Fitting a nanobody to a Myxococcia UspA domain

How can a binder cover greasy side chains without stranding the charged ones beside them? That is the problem posed by this site on a UspA domain-containing protein from Myxococcia, where valines, leucines and isoleucine lie among glutamates, arginines and lysines, spread over strands, helices and loops.

The target sequence is: MIHHILVAIDGSQTSRKAARFAHDLAQQTGSRITLLFVLEPPRMLSLGFLDSEIISGPQRSPEELDAVRRMLDEVAADLPKAQVEKVVEIGRPADTIVSMADKLGADHIVVGARGLNPGGKWLLGSVSDRVVQHAGRPVTVVH

The starting binder, a 113-residue nanobody (VHH), is: QVQLQESGGGLVQAGGSLRLSCAASGNTSSIYSMGWYRQAPGKEREFVAAITSSGSDKYADSVKGRFTISRDNAKNTVYLQMNSLKPEDTAVYYCASISQFYWGQGTQVTVSS

Structure prediction before any mutation:
Amino acid sequence: MIHHILVAIDGSQTSRKAARFAHDLAQQTGSRITLLFVLEPPRMLSLGFLDSEIISGPQRSPEELDAVRRMLDEVAADLPKAQVEKVVEIGRPADTIVSMADKLGADHIVVGARGLNPGGKWLLGSVSDRVVQHAGRPVTVVH
Amino acid sequence: QVQLQESGGGLVQAGGSLRLSCAASGNTSSIYSMGWYRQAPGKEREFVAAITSSGSDKYADSVKGRFTISRDNAKNTVYLQMNSLKPEDTAVYYCASISQFYWGQGTQVTVSS
């Protein structure tokens, strides 16, 4: 039985669709929802040689945190009559989604999917693909 | 809902050390990432250090190697050990629940040359 749904939010329309799907599911099951935003490490992750704990630049500034808060408030406002908690955690997105699902006791994860490639094939994004592979619980990928 | 209380600030000579503490009370079951920010006179508040719920630490470049963040989950307390202090470290230091967007009141650190 689903009691606690964790939704990964990154501000994209796909993640907002994921939140709306989770809301419909929560209304049917009486579940509570956690909206999780993962505050990523610096750009050195794009180089591929550190799953990096290195922090640089303006990431995590008070202004960035305020913008994230406002974005999460907007998403939560679109989920009326639901028990919604908003959480920010620092880390690599996929790993953090899975570890926070464990820590929070989420029994279901909802993530947005990437769009189709030029050949018309549906593809998982790197974050959603890794979450599906490692979650250890049901995952819904919303397109 | 969560209350954050900083302590440990004060006046110290350059090269000295201070240890800041941030005690969390109230609904502490929702505390995950915690951090320290600072604001020098006439400047914007800036990131100093953070520690995740798994214990992973992060630092601003300006403090790496000199500052160490740690946490005691049993006491719901986060610490900032500040070594090799410089006059440029003079600021009000704020504890933050990054995960829940709560801020402490701040504690003054003054480093004299």
């Amino acid at each position: 039985m689903i009691h606690h749904i964790l939704v990964a939010i990154d501000g994209s329309q796909t993640s907002r669709k994921a939140a709306r799907f989770a809301h419909d599911l929560a209304q049917q099951t009486g579940s509570r929802i956690t909206l999780l935003f993962v505050l990523e490490p610096p750009r050195m992750l794009s180089l591929g040689f550190l799953d990096s704990e290195i922090i640089s630049g303006p990431q995590r500034s008070p202004e960035e945190l305020d913008a994230v808060r406002r974005m999460l408030d907007e998403v939560a406002a679109d989920l009326p009559k639901a028990q919604v908690e908003k959480v920010v955690e620092i880390g690599r997105p996929a790993d953090t989604i899975v570890s926070m699902a464990d820590k929070l006791g989420a029994d279901h994860i909802v993530v947005g999917a990437r769009g189709l490639n030029p050949g018309g094939k549906w593809l998982l994004g790197s974050v959603s693909d890794r979450v599906v592979q490692h979650a250890g619980r049901p995952v819904t990928v919303v397109h | 809902q969560v209350q954050l209380q900083e302590s440990g600030g004060g006046l110290v000579q350059a090269g000295g050390s201070l240890r800041l503490s941030c005690a969390a009370s109230g609904n502490t079951s929702s505390i995950y990432s915690m951090g320290w920010y600072r604001q020098a006179p006439g400047k914007e508040r800036e990131f100093v250090a953070a520690i995740t719920s798994s214990g992973s630490d992060k630092y601003a470049d300006s403090v790496k190697g000199r500052f160490t963040i740690s946490r005691d989950n049993a006491k719901n307390t986060v610490y900032l050990q500040m070594n090799s202090l410089k006059p440029e470290d003079t600021a009000v230091y704020y504890c933050a629940s990054i995960s829940q967007f709560y801020w402490g009141q701040g504690t003054q650190v003054t480093v004299s040359s």

All structures and binding effects here come from computation, not measurement. Residues are numbered sequentially along each chain, not by an antibody scheme. Each step makes substitutions in the template, meaning the best design so far.

1. The binder's Tyr32, in CDR1, rests against target Val87, Met100, Lys103 and Leu104, while its Ser99, in CDR3, hydrogen-bonds to the backbone of target Val88. After Y32F and S99E, how well does it bind? Probably far less well, so the template stays. No reliable binding arrangement emerges. Glutamate may fit poorly against the target's strand, but its effect cannot be separated from losing the tyrosine hydroxyl.

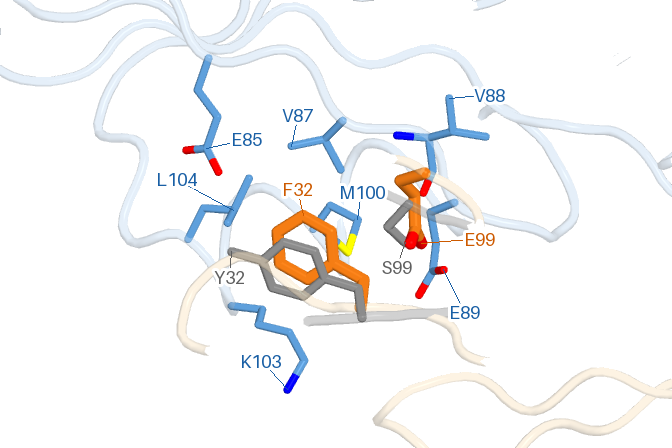
Y32F and S99E overlaid on the template's pose near target Val87, Val88 and Met100, with old side chains gray, new ones orange and target residues blue. These views use one predicted model apiece and draw its polar contacts as dashes; only those that persist from model to model count as bonds in the text.

2. Suppose Q100G replaces the CDR3 glutamine that grazes target Glu85, Lys86 and Val87. Would that be an upgrade? No, a large predicted downgrade, and it is dropped. The binder cannot be placed with confidence. Such faint contacts do not explain this, though glycine may make the loop too flexible.

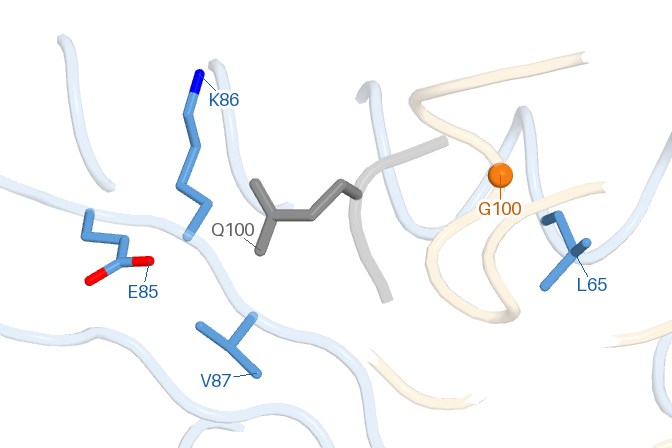
Q100G overlaid on the template's pose, beside target Glu85, Lys86 and Val87.

3. What happens to binding when S99T alters the CDR3 serine bonded to the backbone of target Val88? It probably deteriorates sharply, and serine stays. The model finds no convincing complex. Threonine keeps a hydroxyl, so its extra methyl group is the likely problem, crowding the strand or distorting the loop.

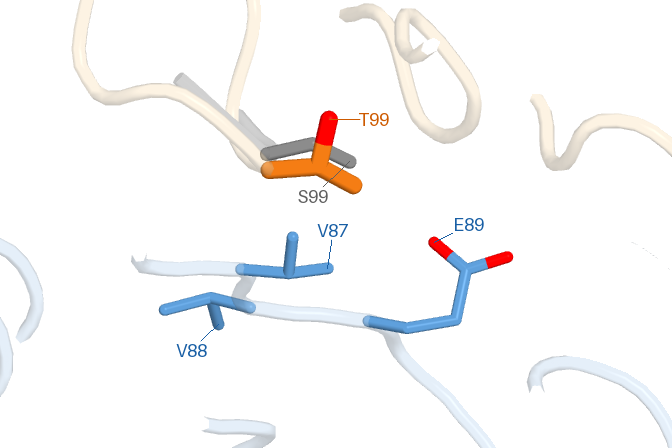
S99T beside target Val87, Val88 and Glu89.

4. The binder's Lys58, in CDR2, has no lasting target contact, while its Ser99 holds the backbone of target Val88. With K58R and S99F, is binding tighter or looser than the template's? Much looser, by prediction, and neither is kept. No dependable pose appears. Phenylalanine may be too bulky for the serine's place, although the arginine's share is unknown.

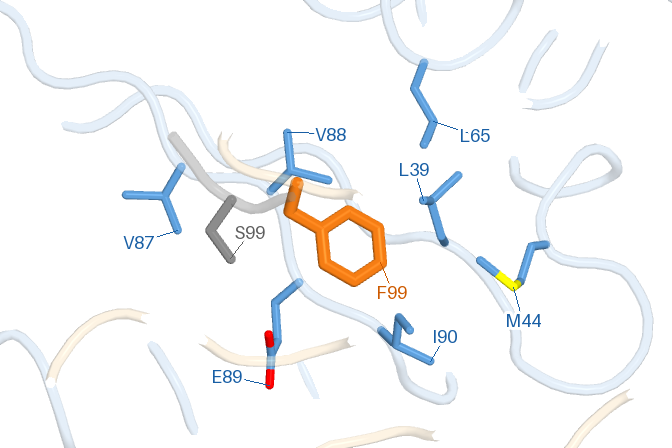
S99F among target Leu39, Leu65, Val88 and Ile90.

5. In CDR1, Ser30 hydrogen-bonds to target Glu85, whereas the binder's Lys58 lacks a steady partner. Would a variant with S30G and K58E be preferred over the template? Yes, it is predicted to bind far better and becomes the template. Gly30 gives up the hydrogen bond, but Glu58 lies against target Arg60 and forms a salt bridge with it. The binder's Phe101 also reaches target Val68. Turning a positive charge negative beside an arginine plausibly helps, though this step alone cannot assign credit.

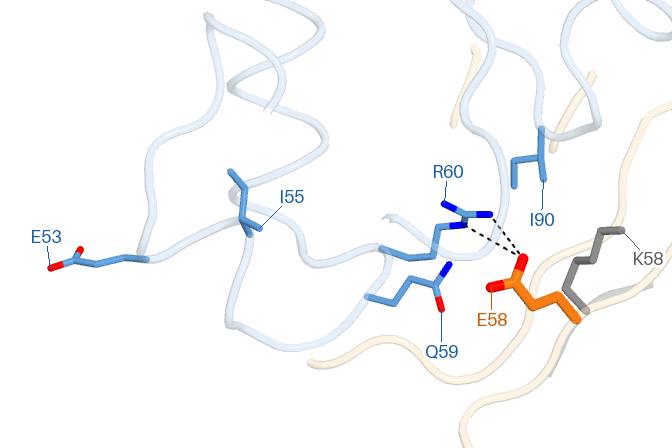
K58E near target Gln59, Arg60 and Ile90.

6. E58L replaces the binder glutamate paired with target Arg60. What is the consequence for engagement? It is probably weaker, so Glu58 stays. Leucine touches target Pro41 and Ile90 instead, and these nonpolar contacts apparently do not repay the lost salt bridge.

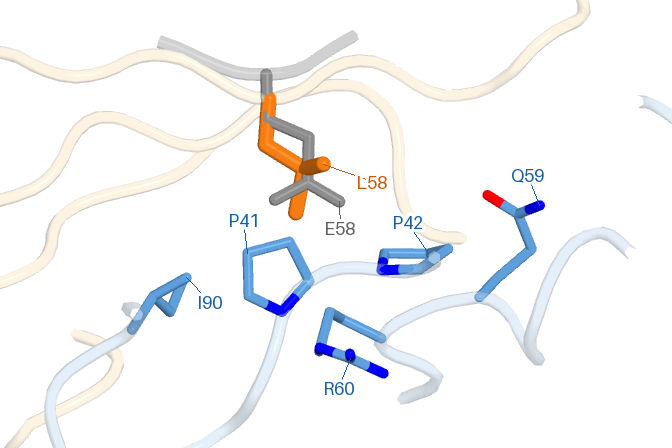
E58L with target Pro41, Arg60 and Ile90.

7. Ser33, in CDR1, hydrogen-bonds to target Glu89 and the Ile90 backbone, while Phe101, in CDR3, lies against target Leu65, Val68, Arg69 and Val88. After S33F and F101Y, how well does the nanobody bind? Probably far less well, and both are discarded. Its position on the target becomes uncertain. Removing a bonded hydroxyl or adding one among nonpolar neighbours could each be responsible.

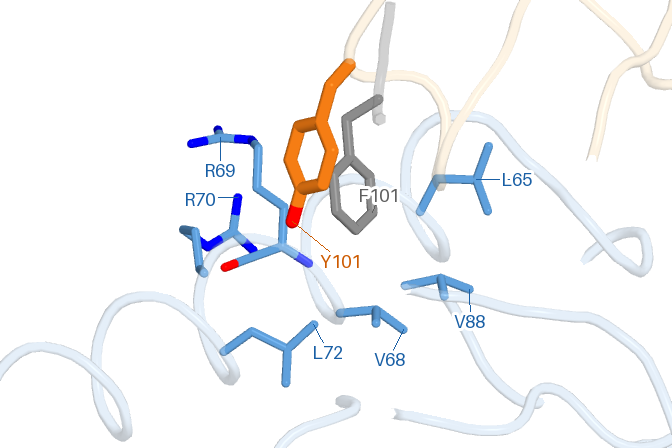
F101Y overlaid on the template's pose, near target Leu65, Val68, Arg69 and Val88.

8. Suppose S33Y alone replaces that serine, which bonds to target Glu89 and Ile90. Is that an upgrade? No, a predicted downgrade, so the template stands. Tyrosine finds room against target Leu39, Glu89 and Ile90 and hydrogen-bonds to Arg60. However, the serine's bonds disappear, as does a backbone bond from the binder's Ser53 to target Glu89. That polar network seems worth more than the added packing.

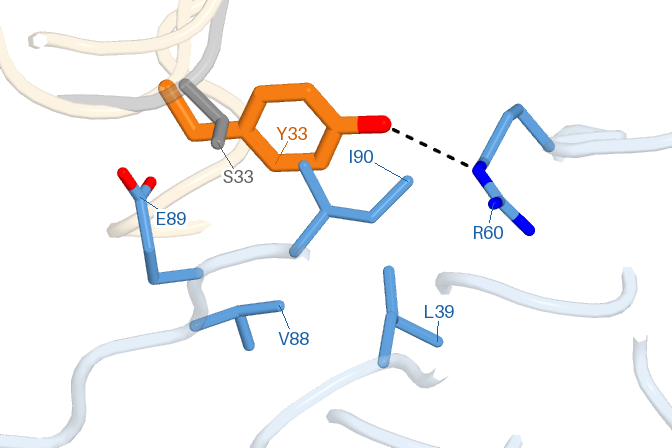
S33Y among target Leu39, Arg60, Glu89 and Ile90.

9. What happens to binding with S33D and F101P, which replace the serine bonded to target Glu89 and the ring lying along the target helix at Leu65 and Arg69? It probably deteriorates greatly, and the pair is dropped. No trustworthy complex results. Aspartate could repel target Glu89, and proline could reshape CDR3, but this step cannot distinguish their effects.

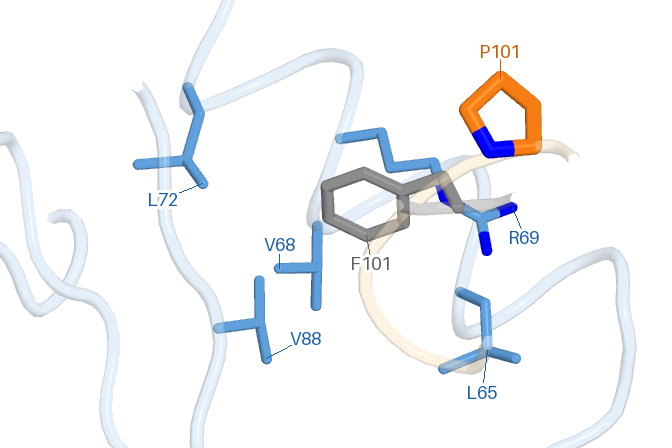
F101P beside target Leu65, Val68 and Arg69.

10. Thr52, in CDR2, leans on target Ile90. Relative to the template, is the T52S variant a tighter or a looser binder? Tighter, as modelled, and it becomes the template. Ser52 meets target Glu89, while the binder's Tyr37 and Ile98 gain contact with target Leu65 and Val88, respectively. Removing a methyl group may let the surfaces settle together.

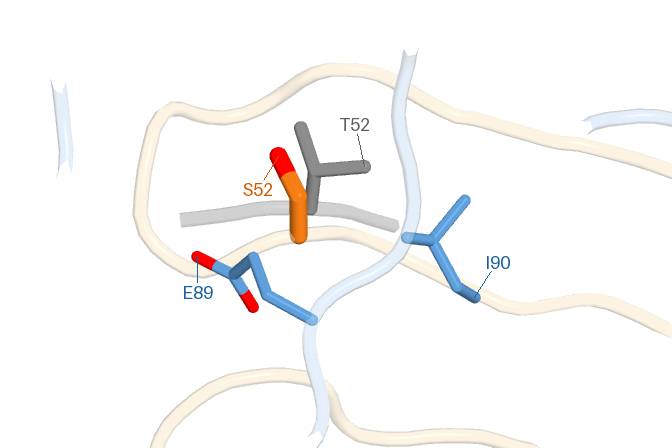
T52S beside target Glu89 and Ile90.

11. The binder's Tyr32 covers target Val87, Met100, Lys103 and Leu104. Would Y32H be preferred over the template? No, neither is expected to bind better, and tyrosine stays. Histidine retains target Val87 and Met100 and hydrogen-bonds to Lys103, perhaps offsetting the packing lost with a smaller ring.

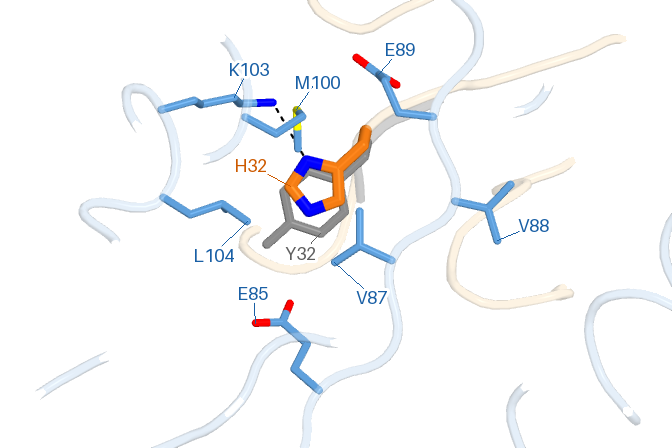
Y32H among target Val87, Met100, Lys103 and Leu104.

12. Tyr59, in CDR2, makes no persistent contact with the target. What does Y59R mean for engagement? Probably little change, and it is not adopted. Arginine finds no steady partner either, which likely explains why so different a side chain is tolerated.

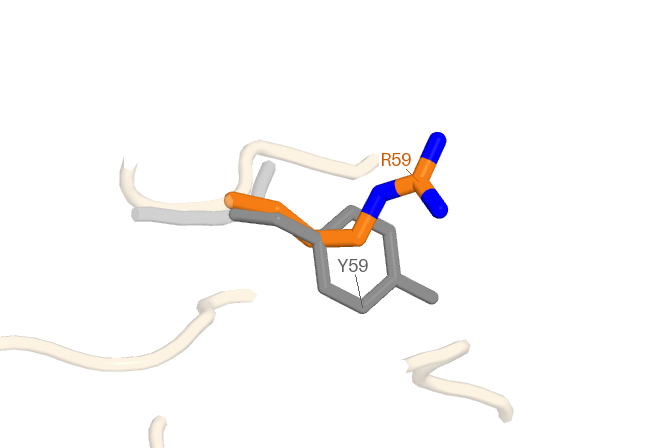
Y59R, with no target residue near enough to draw.

13. The binder's Gly30 only brushes target Glu85. After G30S restores the starting residue, how well does it bind? Probably about as well as before, so glycine stays. The serine also just skims target Glu85. This suggests that K58E supplies most of the gain in step 5.

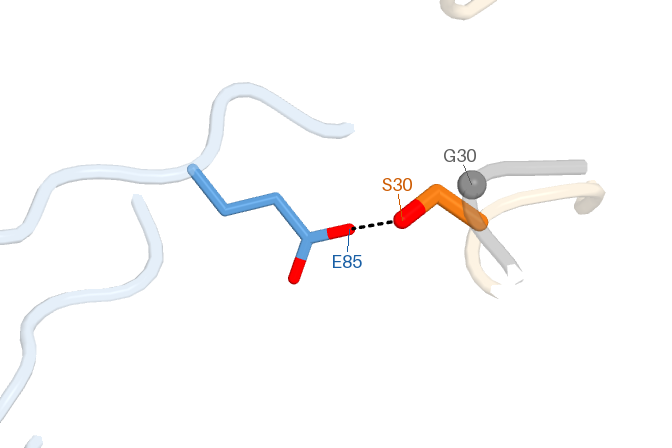
G30S beside target Glu85.

14. Ser54, in CDR2, lightly touches target Glu89, and the binder's Ser99 bonds to the backbone of target Val88. Would swapping in S54A and S99R be an upgrade? No, a steep computed downgrade, and both are rejected. The binder has no well-defined placement. Every variant that replaces Ser99 shares this result, making arginine the likelier cause, though S54A is untested alone.

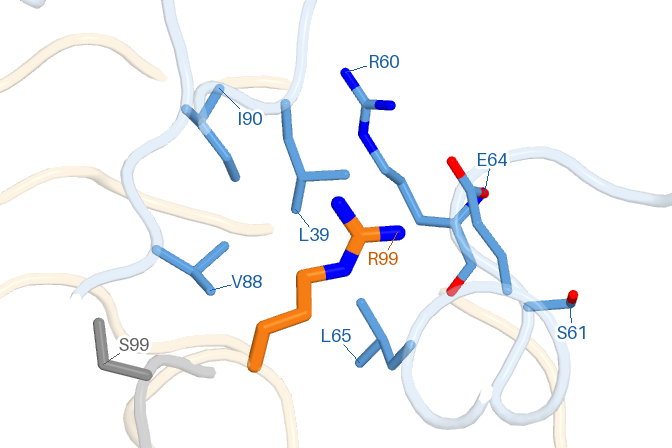
S99R overlaid on the template's pose, near target Arg60, Leu65 and Val88.

15. The binder's Phe101 contacts target Leu65, Val68, Arg69 and Val88. What happens to binding with F101P alone? It probably improves, and this variant becomes the template. Proline touches only target Arg69. Elsewhere, the binder's Tyr32 gains target Glu85 and Glu89 but loses Lys103, its Ala50 replaces Ser33 in packing against target Ile90, and its Tyr37 leaves target Leu65. Proline may hold CDR3 in a favorable shape. The result also points to S33D as the trouble in step 9, although that template still has Thr52.

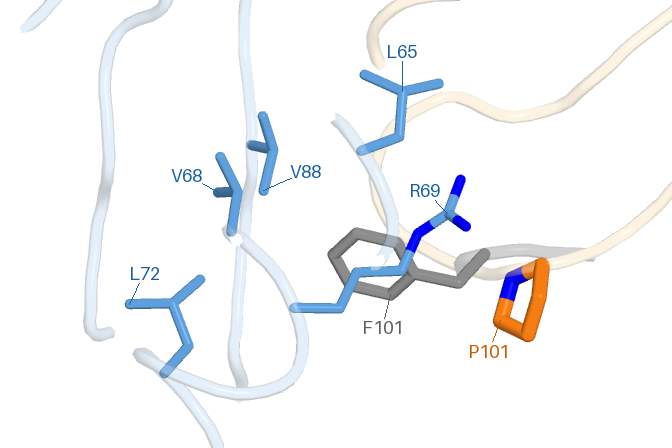
F101P with target Leu65, Val68, Arg69 and Val88.

16. The binder's Ser52 now makes only glancing contact with target Glu89 and Ile90. Is the S52Y variant tighter or looser than the template? Far looser, by prediction, so serine stays. Tyrosine meets target Pro41, Pro58 and Ile90, but with the nanobody in a different pose, suggesting that the ring does not fit the earlier arrangement.

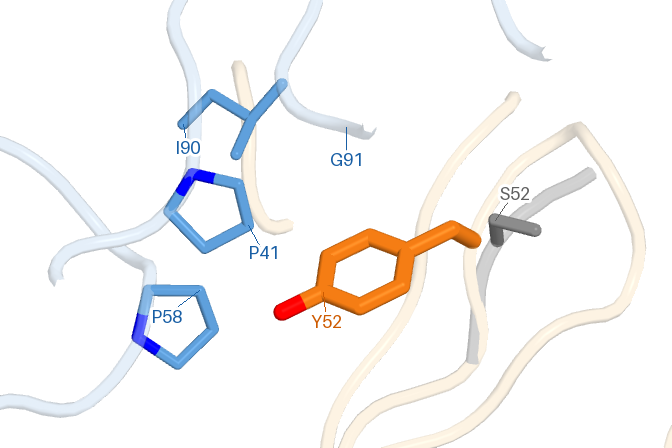
S52Y with the template overlaid on the new pose, near target Pro41, Pro58 and Ile90.

The best design comes from step 15 and carries S30G, T52S, K58E and F101P. It is predicted to bind far better than the start, with a confidently modelled interface.

Its sequence is: QVQLQESGGGLVQAGGSLRLSCAASGNTSGIYSMGWYRQAPGKEREFVAAISSSGSDEYADSVKGRFTISRDNAKNTVYLQMNSLKPEDTAVYYCASISQPYWGQGTQVTVSS

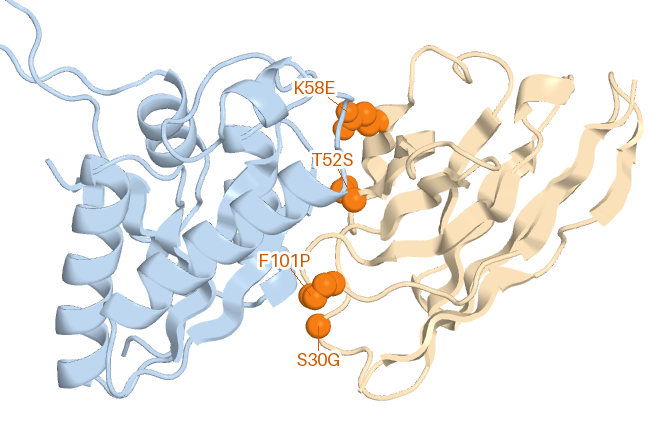
The whole final complex, with the target pale blue, the binder pale orange and side chains that differ from the start as orange spheres.

What, then, does this target want from a binder? Along its strand, the predictions favor small hydrogen-bonding side chains: the binder's Ser99 for the backbone of target Val88, its Ser33 for target Glu89 and the Ile90 backbone, and its Ser53 for the same glutamate. Nearby, at binder position 52, serine is preferred to threonine. At target Arg60, they favor an acidic partner, the binder's Glu58, supported by framework Tyr37 and Phe47.

The target's helices are met by rings and backbone. Binder position 32 accepts tyrosine or histidine against target Met100, and framework Trp103 covers target Pro62. Proline is favored at binder position 101, where it rests on target Arg69 while the CDR3 backbone from Ser97 to Gln100 hydrogen-bonds to that arginine. Binder positions 30 and 59 appear tolerant of the substitutions tried.

The predictions argue against enlarging the binder's Ser99, placing aromatic rings at its positions 33 or 52, putting glycine at its position 100, or trading its Glu58 salt bridge for nonpolar contact.